# Shaping a nanobody against a tRNA methyltransferase

An arginine projects from a helix of the target, a tRNA (cytidine(34)-2'-O)-methyltransferase from Alphaproteobacteria, placing a positive charge beside a hydrophobic patch and an exposed β-strand. The binder is a 114-residue nanobody. All structures and binding effects here are computational predictions, not experimental measurements.

Target sequence: MTMNPTFEIVLFQPEIPPNTGNIIRLCANTGSRLHLIKPLGFDLSNKSLRRAGLDYKKNVEIIIHNNLKSFFEKNSQQNIYMFTKFGNTSYEKVNYKHGDFLLFGSESKGYTDEVFKIMKNRIKIFIPMLPNSRSINLANSVSICLFEAWRQNSFDYFKIMK

Starting nanobody: QVQLVESGGGLVQAGGSLRLSCAASGSISNIDARGWYRQAPGKQRELVAAILGGSALIYADSVKGRFTLSRDNAKNTVYLQMNSLKPEDTAVYYCNVVIDDNYWGQGTQVTVSS

The two are predicted to dock like this:
């Protein structure tokens, strides 16, 4: 089963099932593929995401990776943008292309030092906020970045329906 | 009560193919999830592939592109087409169906020789 996804959304060690459930629906609605890097704060095989699975009508593909190294070994040749509040480039200033990977950190801890080491030569991207603001919810952050990337690509969906 | 009937396992040479099937019968009203897990000797059971709800397809990275999950809702059957098999795919494969509770098949052995 081969897909040509609009974008590749990557969640590093997600913890909160409703956030991942909303992102699954977002990926279904945009033709994006979802990658989950273990450990997860929940079980994907049964009840934890049951409602997310019942709430959408389009196919979505989800890939489970044992760790970041496994993910990176298979995808290191791709454009991977790492979203973090410590980034130097605002999310809208990147030139996104179909199939780009958008990496997001866990809800409570963001990324481990190992992730920063592996990703040291990758562009780190932030979402602008007012000073002293609380972090934006994970599902909202993915939505903001994904729709900007998709807007730049004219909301083209013919390439994702194969 | 729900009963699961698994078939399709066996011995195959590396690079070969097998198709597993799992038919669910009994009091089936709402299937929330179904798919396949596997357990190799000395390892923990791991997800191979699953369908959540109507159409979310989940694959372990180690099998993506080689294994394809499909279903026949009229027969309450899920299939796992396994292509390009490798010795590391050797395991007992378990069908899993989630309705009101978890139901598990008894497992089917898949052995991939080099």
């Amino acid at each position: 089963m081969t897909m040509n996804p609009t974008f590749e959304i990557v969640l590093f060690q997600p913890e909160i099932p409703p956030n991942t459930g909303n992102i699954i629906r977002l990926c279904a609605n945009t033709g994006s593929r979802l990658h989950l890097i273990k450990p997860l704060g929940f079980d994907l095989s049964n009840k934890s995401l049951r409602r997310a699975g019942l709430d959408y009508k389009k196919n979505v593909e989800i890939i489970i990776h044992n760790n970041l190294k496994s993910f990176f070994e298979k995808n290191s040749q791709q454009n991977i943008y790492m979203f973090t509040k410590f980034g130097n480039t605002s999310y809208e200033k990147v030139n996104y292309k179909h199939g780009d990977f958008l990496l997001f950190g866990s809800e409570s801890k963001g990324y481990t030092d190992e992730v920063f080491k592996i990703m040291k030569n990758r562009i780190k991207i932030f979402i602008p906020m007012l000073p002293n603001s609380r972090s934006i919810n994970l599902a909202n952050s993915v939505s903001i970045c994904l729709f900007e990337a998709w807007r730049q690509n004219s909301f083209d969906y013919f390439k994702i329906m194969k | 009560q729900v009963q699961l009937v698994e078939s399709g396992g066996g011995l195959v040479q590396a690079g070969g193919s097998l198709r597993l099937s799992c038919a669910a019968s009994g009091s089936i009203s709402n299937i929330d999830a179904r798919g396949w897990y596997r357990q190799a000797p000395g390892k923990q059971r791991e997800l191979v592939a699953a369908i959540l709800g109507g159409s979310a397809l989940i694959y372990a990275d180690s099998v993506k592109g080689r294994f394809t999950l499909s279903r026949d809702n009229a027969k309450n059957t899920v299939y796992l087409q396994m292509n390009s098999l490798k010795p590391e795919d050797t395991a007992v494969y378990y069908c899993n169906v989630v309705i009101d509770d978890n139901y598990w098949g008894q497992g089917t052995q898949v052995t991939v020789s080099s």

Numbering is sequential along each chain and follows no antibody scheme. Nanobody Ser55, Leu57, Tyr59 and Asp61 form backbone hydrogen bonds with target Val60, Ile62 and Ile64, pairing strand with strand. Nanobody Leu52 rests on target Leu49, and nanobody Asp32 forms a salt bridge with the projecting arginine, Arg50. Each trial modifies the best design so far, called the parent.

## CDR2 and the target strand

Trial 1 combines Gly54Asp, Leu57Ile and Ile58Leu, which make for a worse predicted binder. In CDR2, residue 57 keeps its backbone bonds, residue 58 still lies against target Leu44, Ile62 and Ile64, and Asp54 only grazes the target. The contacts do not explain the loss, and the parent stays.

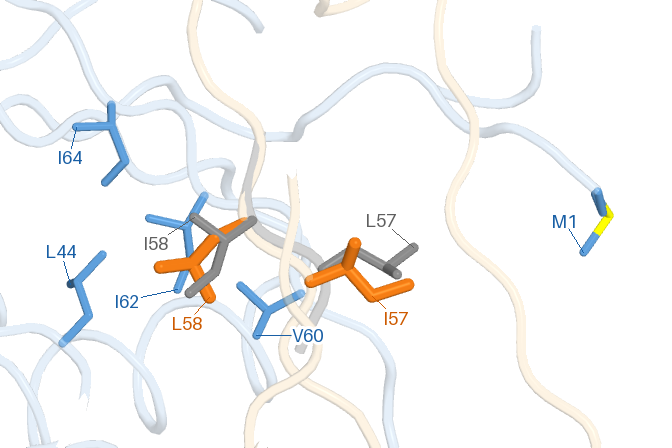
Leu57Ile and Ile58Leu, with old side chains in gray and new ones in orange, near target Leu44, Val60, Ile62 and Ile64 in blue. The close-ups each come from a single predicted structure, whose polar contacts are dashed; the text counts only contacts that most of the models share.

Trial 2 introduces Gly53Phe, Ala56Gln and Leu57Lys: a far worse binder in the prediction. The parent's small Gly53 and Ala56 sit lightly against the target, while Leu57 pairs with its strand. The variant cannot be placed reliably and is discarded. Crowding is plausible, but no single replacement can be blamed.

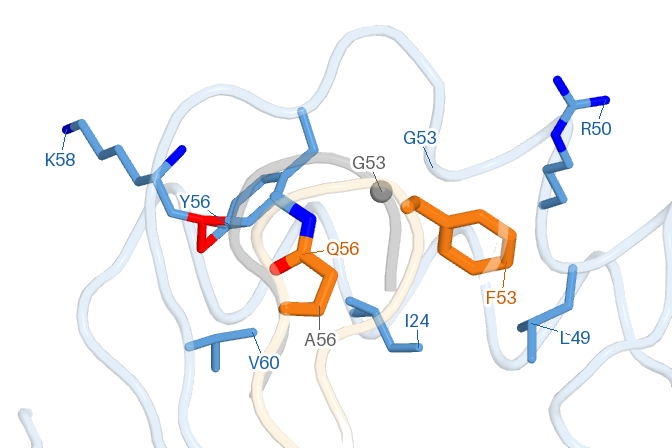
Ala56Gln and Gly53Phe with target Ile24, Leu49, Arg50, Tyr56 and Val60.

In trial 3, the Leu57Phe variant is improved in predicted binding. The backbone bonds to target Val60 and Ile62 persist, and the ring adds packing against target Asn59. The broader side chain probably covers more surface without disturbing the strand pairing. This variant becomes the parent.

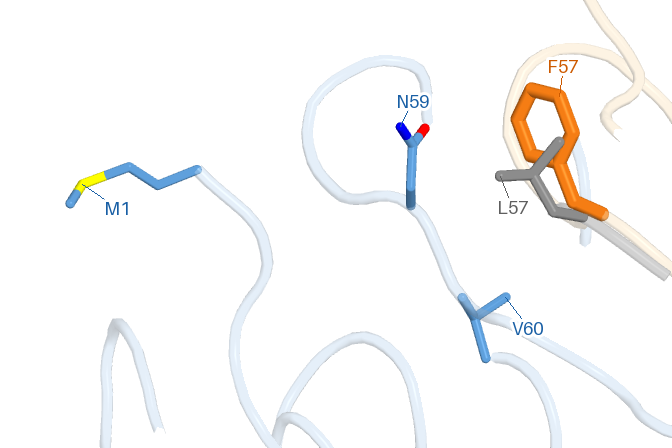
Leu57Phe with target Met1, Asn59 and Val60.

## The loops flanking the target helix

Trial 4 assesses Leu52Ile, Ser55Thr and Val98Ile; the variant is predicted to bind about as strongly as the parent. Residue 52 shifts from target Leu49 to Leu44 and Arg50. Thr55 makes fewer hydrogen bonds than serine but meets target Tyr56, and Ile98 in CDR3 reaches target Ser45. None is carried forward.

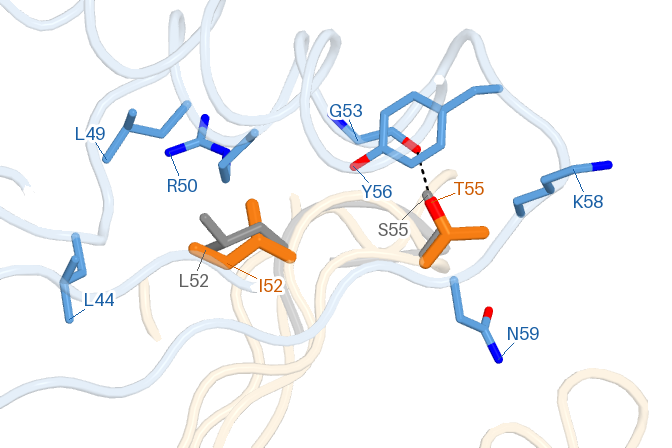
Ser55Thr and Leu52Ile with target Leu44, Leu49, Arg50 and Tyr56.

In trial 5, Ser55Thr alone makes for an essentially unchanged binder in the model. Threonine gives up the hydrogen bond to target Asp55 and one of those to target Gly53, but leans on target Tyr56, Lys57 and Lys58. Added packing may offset the lost bonds. The parent keeps serine.

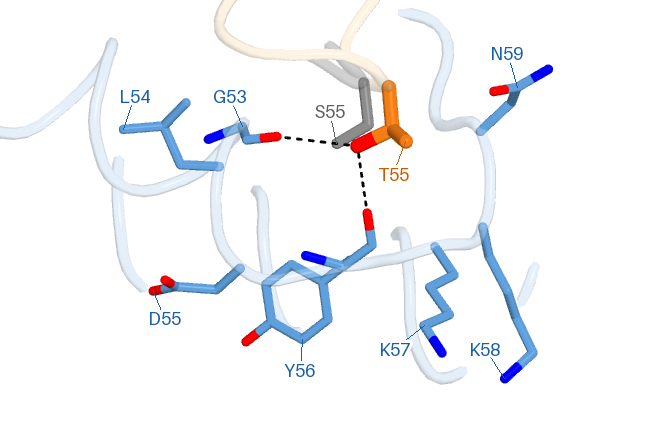
Ser55Thr beside the target stretch from Gly53 to Asn59.

Trial 6 tests Val98Ile alone: no appreciable change in predicted binding. Valine only brushes target Arg50, whereas the longer isoleucine packs against it and Ser45. Elsewhere, nanobody Ile58 loses its packing with target Leu44, as does nanobody Asp61 with target Ile63 and Lys74. The changes appear to cancel, and valine stays.

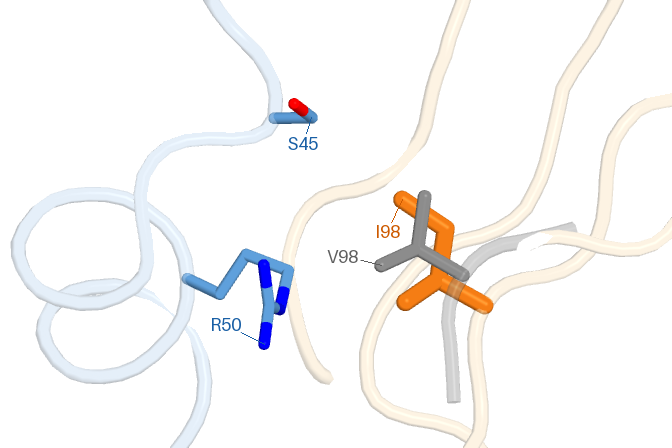
Val98Ile with target Ser45 and Arg50.

In trial 7, the variant carrying Ser55Thr, Phe57Leu and Asn102Glu is impaired in predicted binding. Thr55 now bonds to the backbone of target Tyr56 and Lys58, residue 57 loses its packing against target Asn59, and residue 102 in CDR3 still only skims target Ser45. Trials 3 and 5 point to removal of the ring as the likeliest cause. The parent is retained.

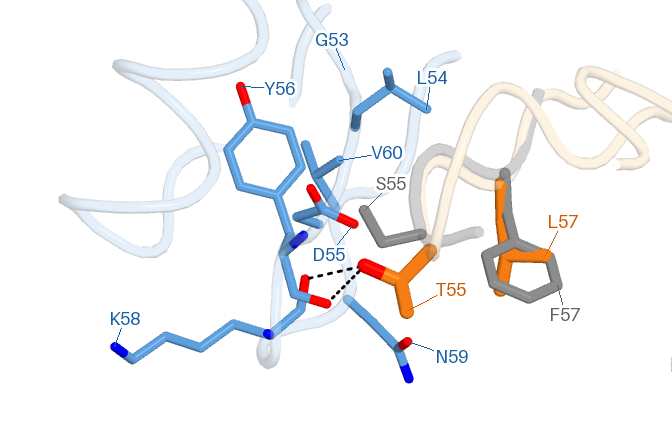
Ser55Thr and Phe57Leu with target Tyr56, Lys58, Asn59 and Val60.

Trial 8 assesses Ser55Asn, Ile58Thr and Val98Gln; the variant is expected to bind less strongly than the parent and is set aside. Asn55 trades hydrogen bonds with target Gly53 and Asp55 for one with Tyr56, and Gln98 makes only glancing contact. Thr58 keeps target Ile62 and Ile64 but loses Leu44. A shorter, more polar residue may suit that hydrophobic patch poorly, although its effect is not isolated.

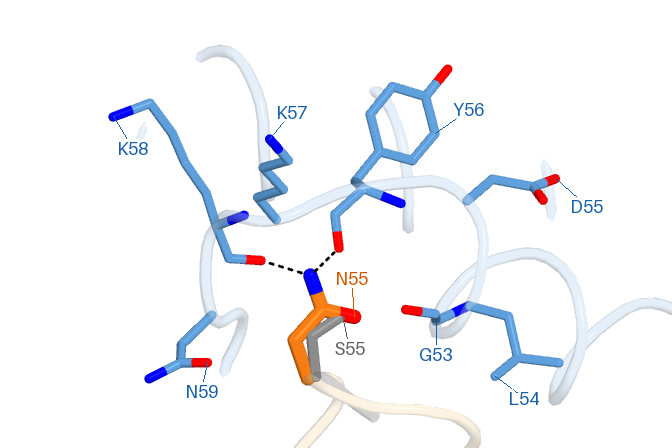
Ser55Asn with target Gly53, Asp55, Tyr56 and Lys58.

## Side chains facing the helix and strand

Trial 9 pairs Asp32Asn with Leu52Asp: a far worse predicted binder, which is discarded. No reliable complex emerges, so any explanation rests on the parent's contacts. Neutral asparagine in CDR1 cannot keep the salt bridge to target Arg50, and aspartate puts a charge where leucine meets target Leu49. Either could be costly.

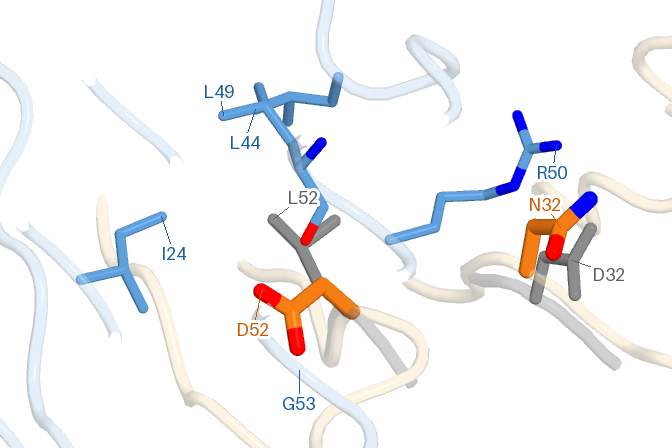
Leu52Asp and Asp32Asn, laid onto the parent's pose, with target Leu44, Leu49 and Arg50.

In trial 10, the variant with Gly53Asp and Tyr59Arg is impaired in modelled binding. Arg59 keeps the strand pairing and adds a salt bridge to target Glu61, while Asp53 hardly engages. However, nanobody Leu52 parts from target Leu49, and nanobody Ser55 and Asp61 lose hydrogen bonds to target Gly53 and Lys74, respectively. These losses seem to outweigh the new charge pair, and the parent stays.

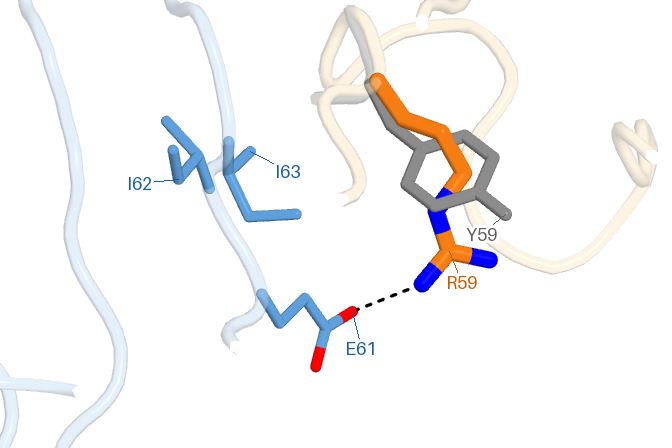
Tyr59Arg with target Glu61, Ile62 and Ile63.

In trial 11, Ala56Thr makes for a worse predicted binder. Alanine lightly touches target Ile24, Gly53, Val60 and Ile62. Threonine presses on Ile62, but nanobody Ser55 loses a hydrogen bond to target Gly53, and nanobody Phe57 leaves target Asn59. The branched side chain may displace its neighbours in a tight space, so alanine is kept.

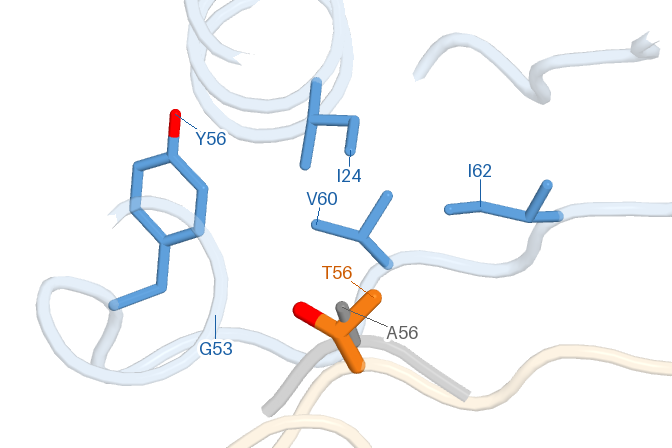
Ala56Thr with target Ile24, Gly53, Val60 and Ile62.

Trial 12 combines Asp32Glu, Ser55Ala and Val98Ile: a better binder in the prediction. The longer Glu32 preserves the salt bridge with target Arg50. Ala55 gives up the bonds to target Gly53 and Asp55, keeps the one to Val60 and rests against Tyr56. Ile98 meets target Ser45 and Arg50. Val98Ile alone makes little difference in trial 6, so the gain presumably involves the other replacements or the combination. All three enter the parent.

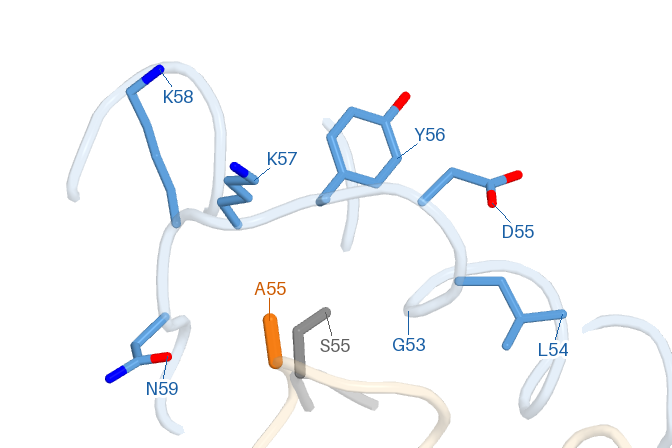
Ser55Ala with target Gly53, Asp55 and Tyr56.

## The surface around target Arg50 and Ser45

In trial 13, the variant with Leu52Met and Gly53Asn is improved in predicted binding and becomes the parent. Flexible Met52 keeps target Leu49 and also reaches Arg50. Where glycine makes little contact, Asn53 hydrogen-bonds to the backbone of target Arg50 and lies against Leu54 and Tyr56. Nanobody Ile98 shifts from target Ser45 to Leu44, and nanobody Ala33 loses its packing with Arg50. Fuller coverage of the helix end probably accounts for the gain.

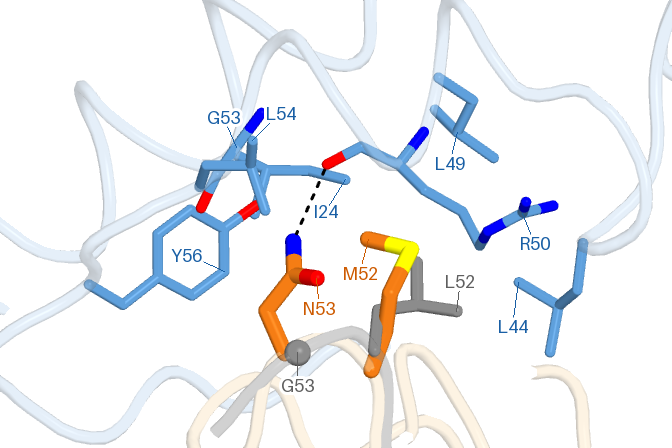
Leu52Met and Gly53Asn with target Leu49, Arg50, Leu54 and Tyr56.

Trial 14 assesses the reversal Asn53Gly; the variant is computed to bind less strongly than the parent. The hydrogen bond and packing disappear, leaving a faint touch on target Leu54. Because Met52 is held constant, this comparison isolates a contribution from asparagine, which is retained.

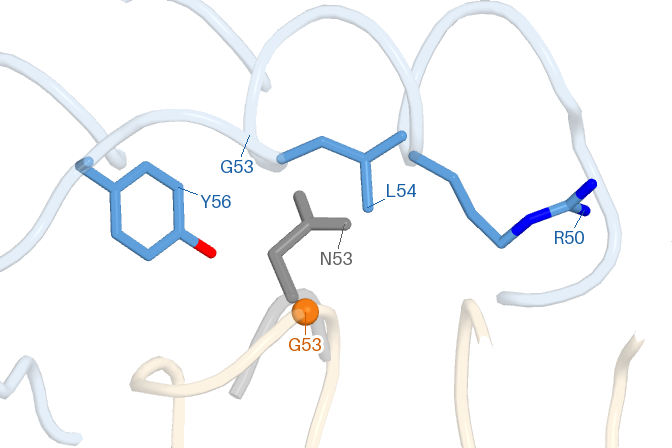
Asn53Gly with target Arg50, Gly53, Leu54 and Tyr56.

In trial 15, Met52Trp with Ile99Asp makes for a worse binder in the model. Tryptophan adds target Leu44 to its contacts, but nanobody Glu32, Ala55 and Ile58 lose packing with target Arg50, Tyr56 and Leu44, respectively. Residue 99 in CDR3 loses its slight contact with Arg50. The bulky ring may wedge the surfaces apart, though the aspartate could also contribute. Neither is kept.

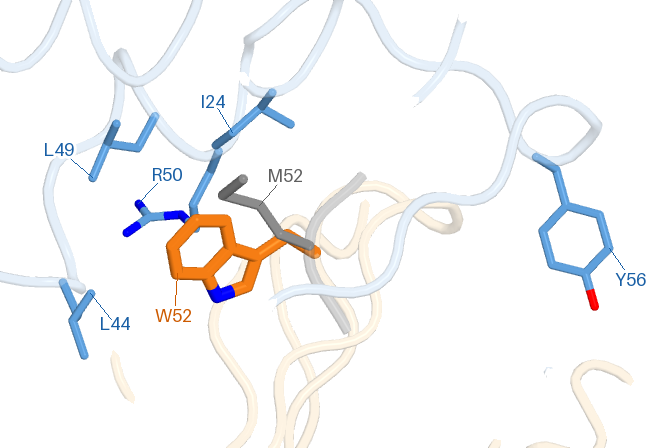
Met52Trp with target Leu44, Leu49, Arg50 and Tyr56.

Trial 16 pairs Ser29Asp with Asn102Thr: essentially no change in predicted binding. Residue 29 in CDR1 has no lasting target contact in either form, and residue 102 still only grazes target Ser45. Both seem too peripheral to matter much, and the parent stands.

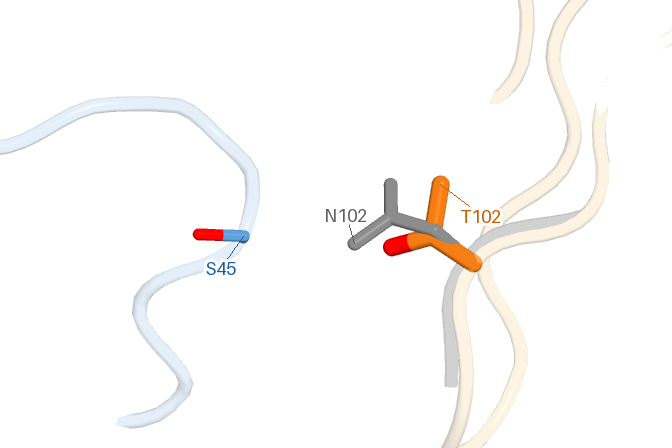
Asn102Thr with target Ser45.

## The assembled interface

The best design is that of trial 13, carrying Asp32Glu, Leu52Met, Gly53Asn, Ser55Ala, Leu57Phe and Val98Ile. It is predicted to bind far better than the starting nanobody, and its interface is modelled with confidence.

Final nanobody: QVQLVESGGGLVQAGGSLRLSCAASGSISNIEARGWYRQAPGKQRELVAAIMNGAAFIYADSVKGRFTLSRDNAKNTVYLQMNSLKPEDTAVYYCNVIIDDNYWGQGTQVTVSS

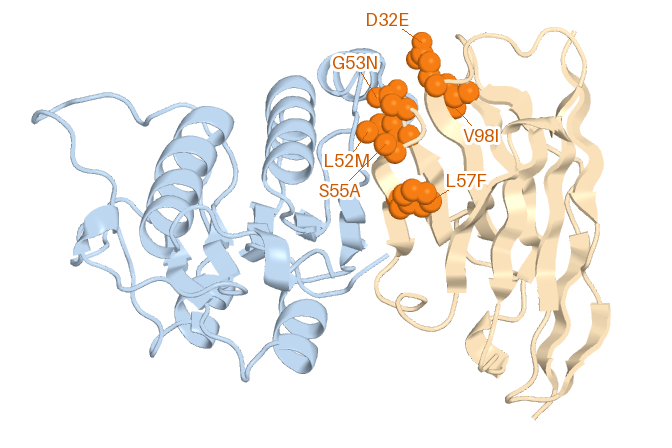
The final complex, with the target in pale blue, the nanobody in pale orange and the replaced side chains as orange spheres.

Against this target, the predictions favor a binder whose backbone at positions 55, 57, 59 and 61 pairs with the target strand from Val60 to Ile64. Along that pairing, the favored design has a small residue at 55, alanine at 56 and an aromatic ring at 57 against target Asn59. Its Ile58 covers the hydrophobic patch, and its Asp61 forms a salt bridge with target Lys74.

At the helix, the predictions favor an acid at binder position 32, where glutamate in the final model reaches both target Arg50 and Arg51. A flexible hydrophobic residue suits position 52, and asparagine at 53 supplies both a hydrogen bond and packing. Position 98 accepts valine or isoleucine.

The predictions disfavor threonine at 56 and a return to glycine at 53. With less certainty, because the replacements come in groups, they also disfavor losing the charge at 32, aspartate or tryptophan at 52, phenylalanine or aspartate at 53, and leucine or threonine at 58. An added contact tends to bring no predicted gain when it costs established ones nearby.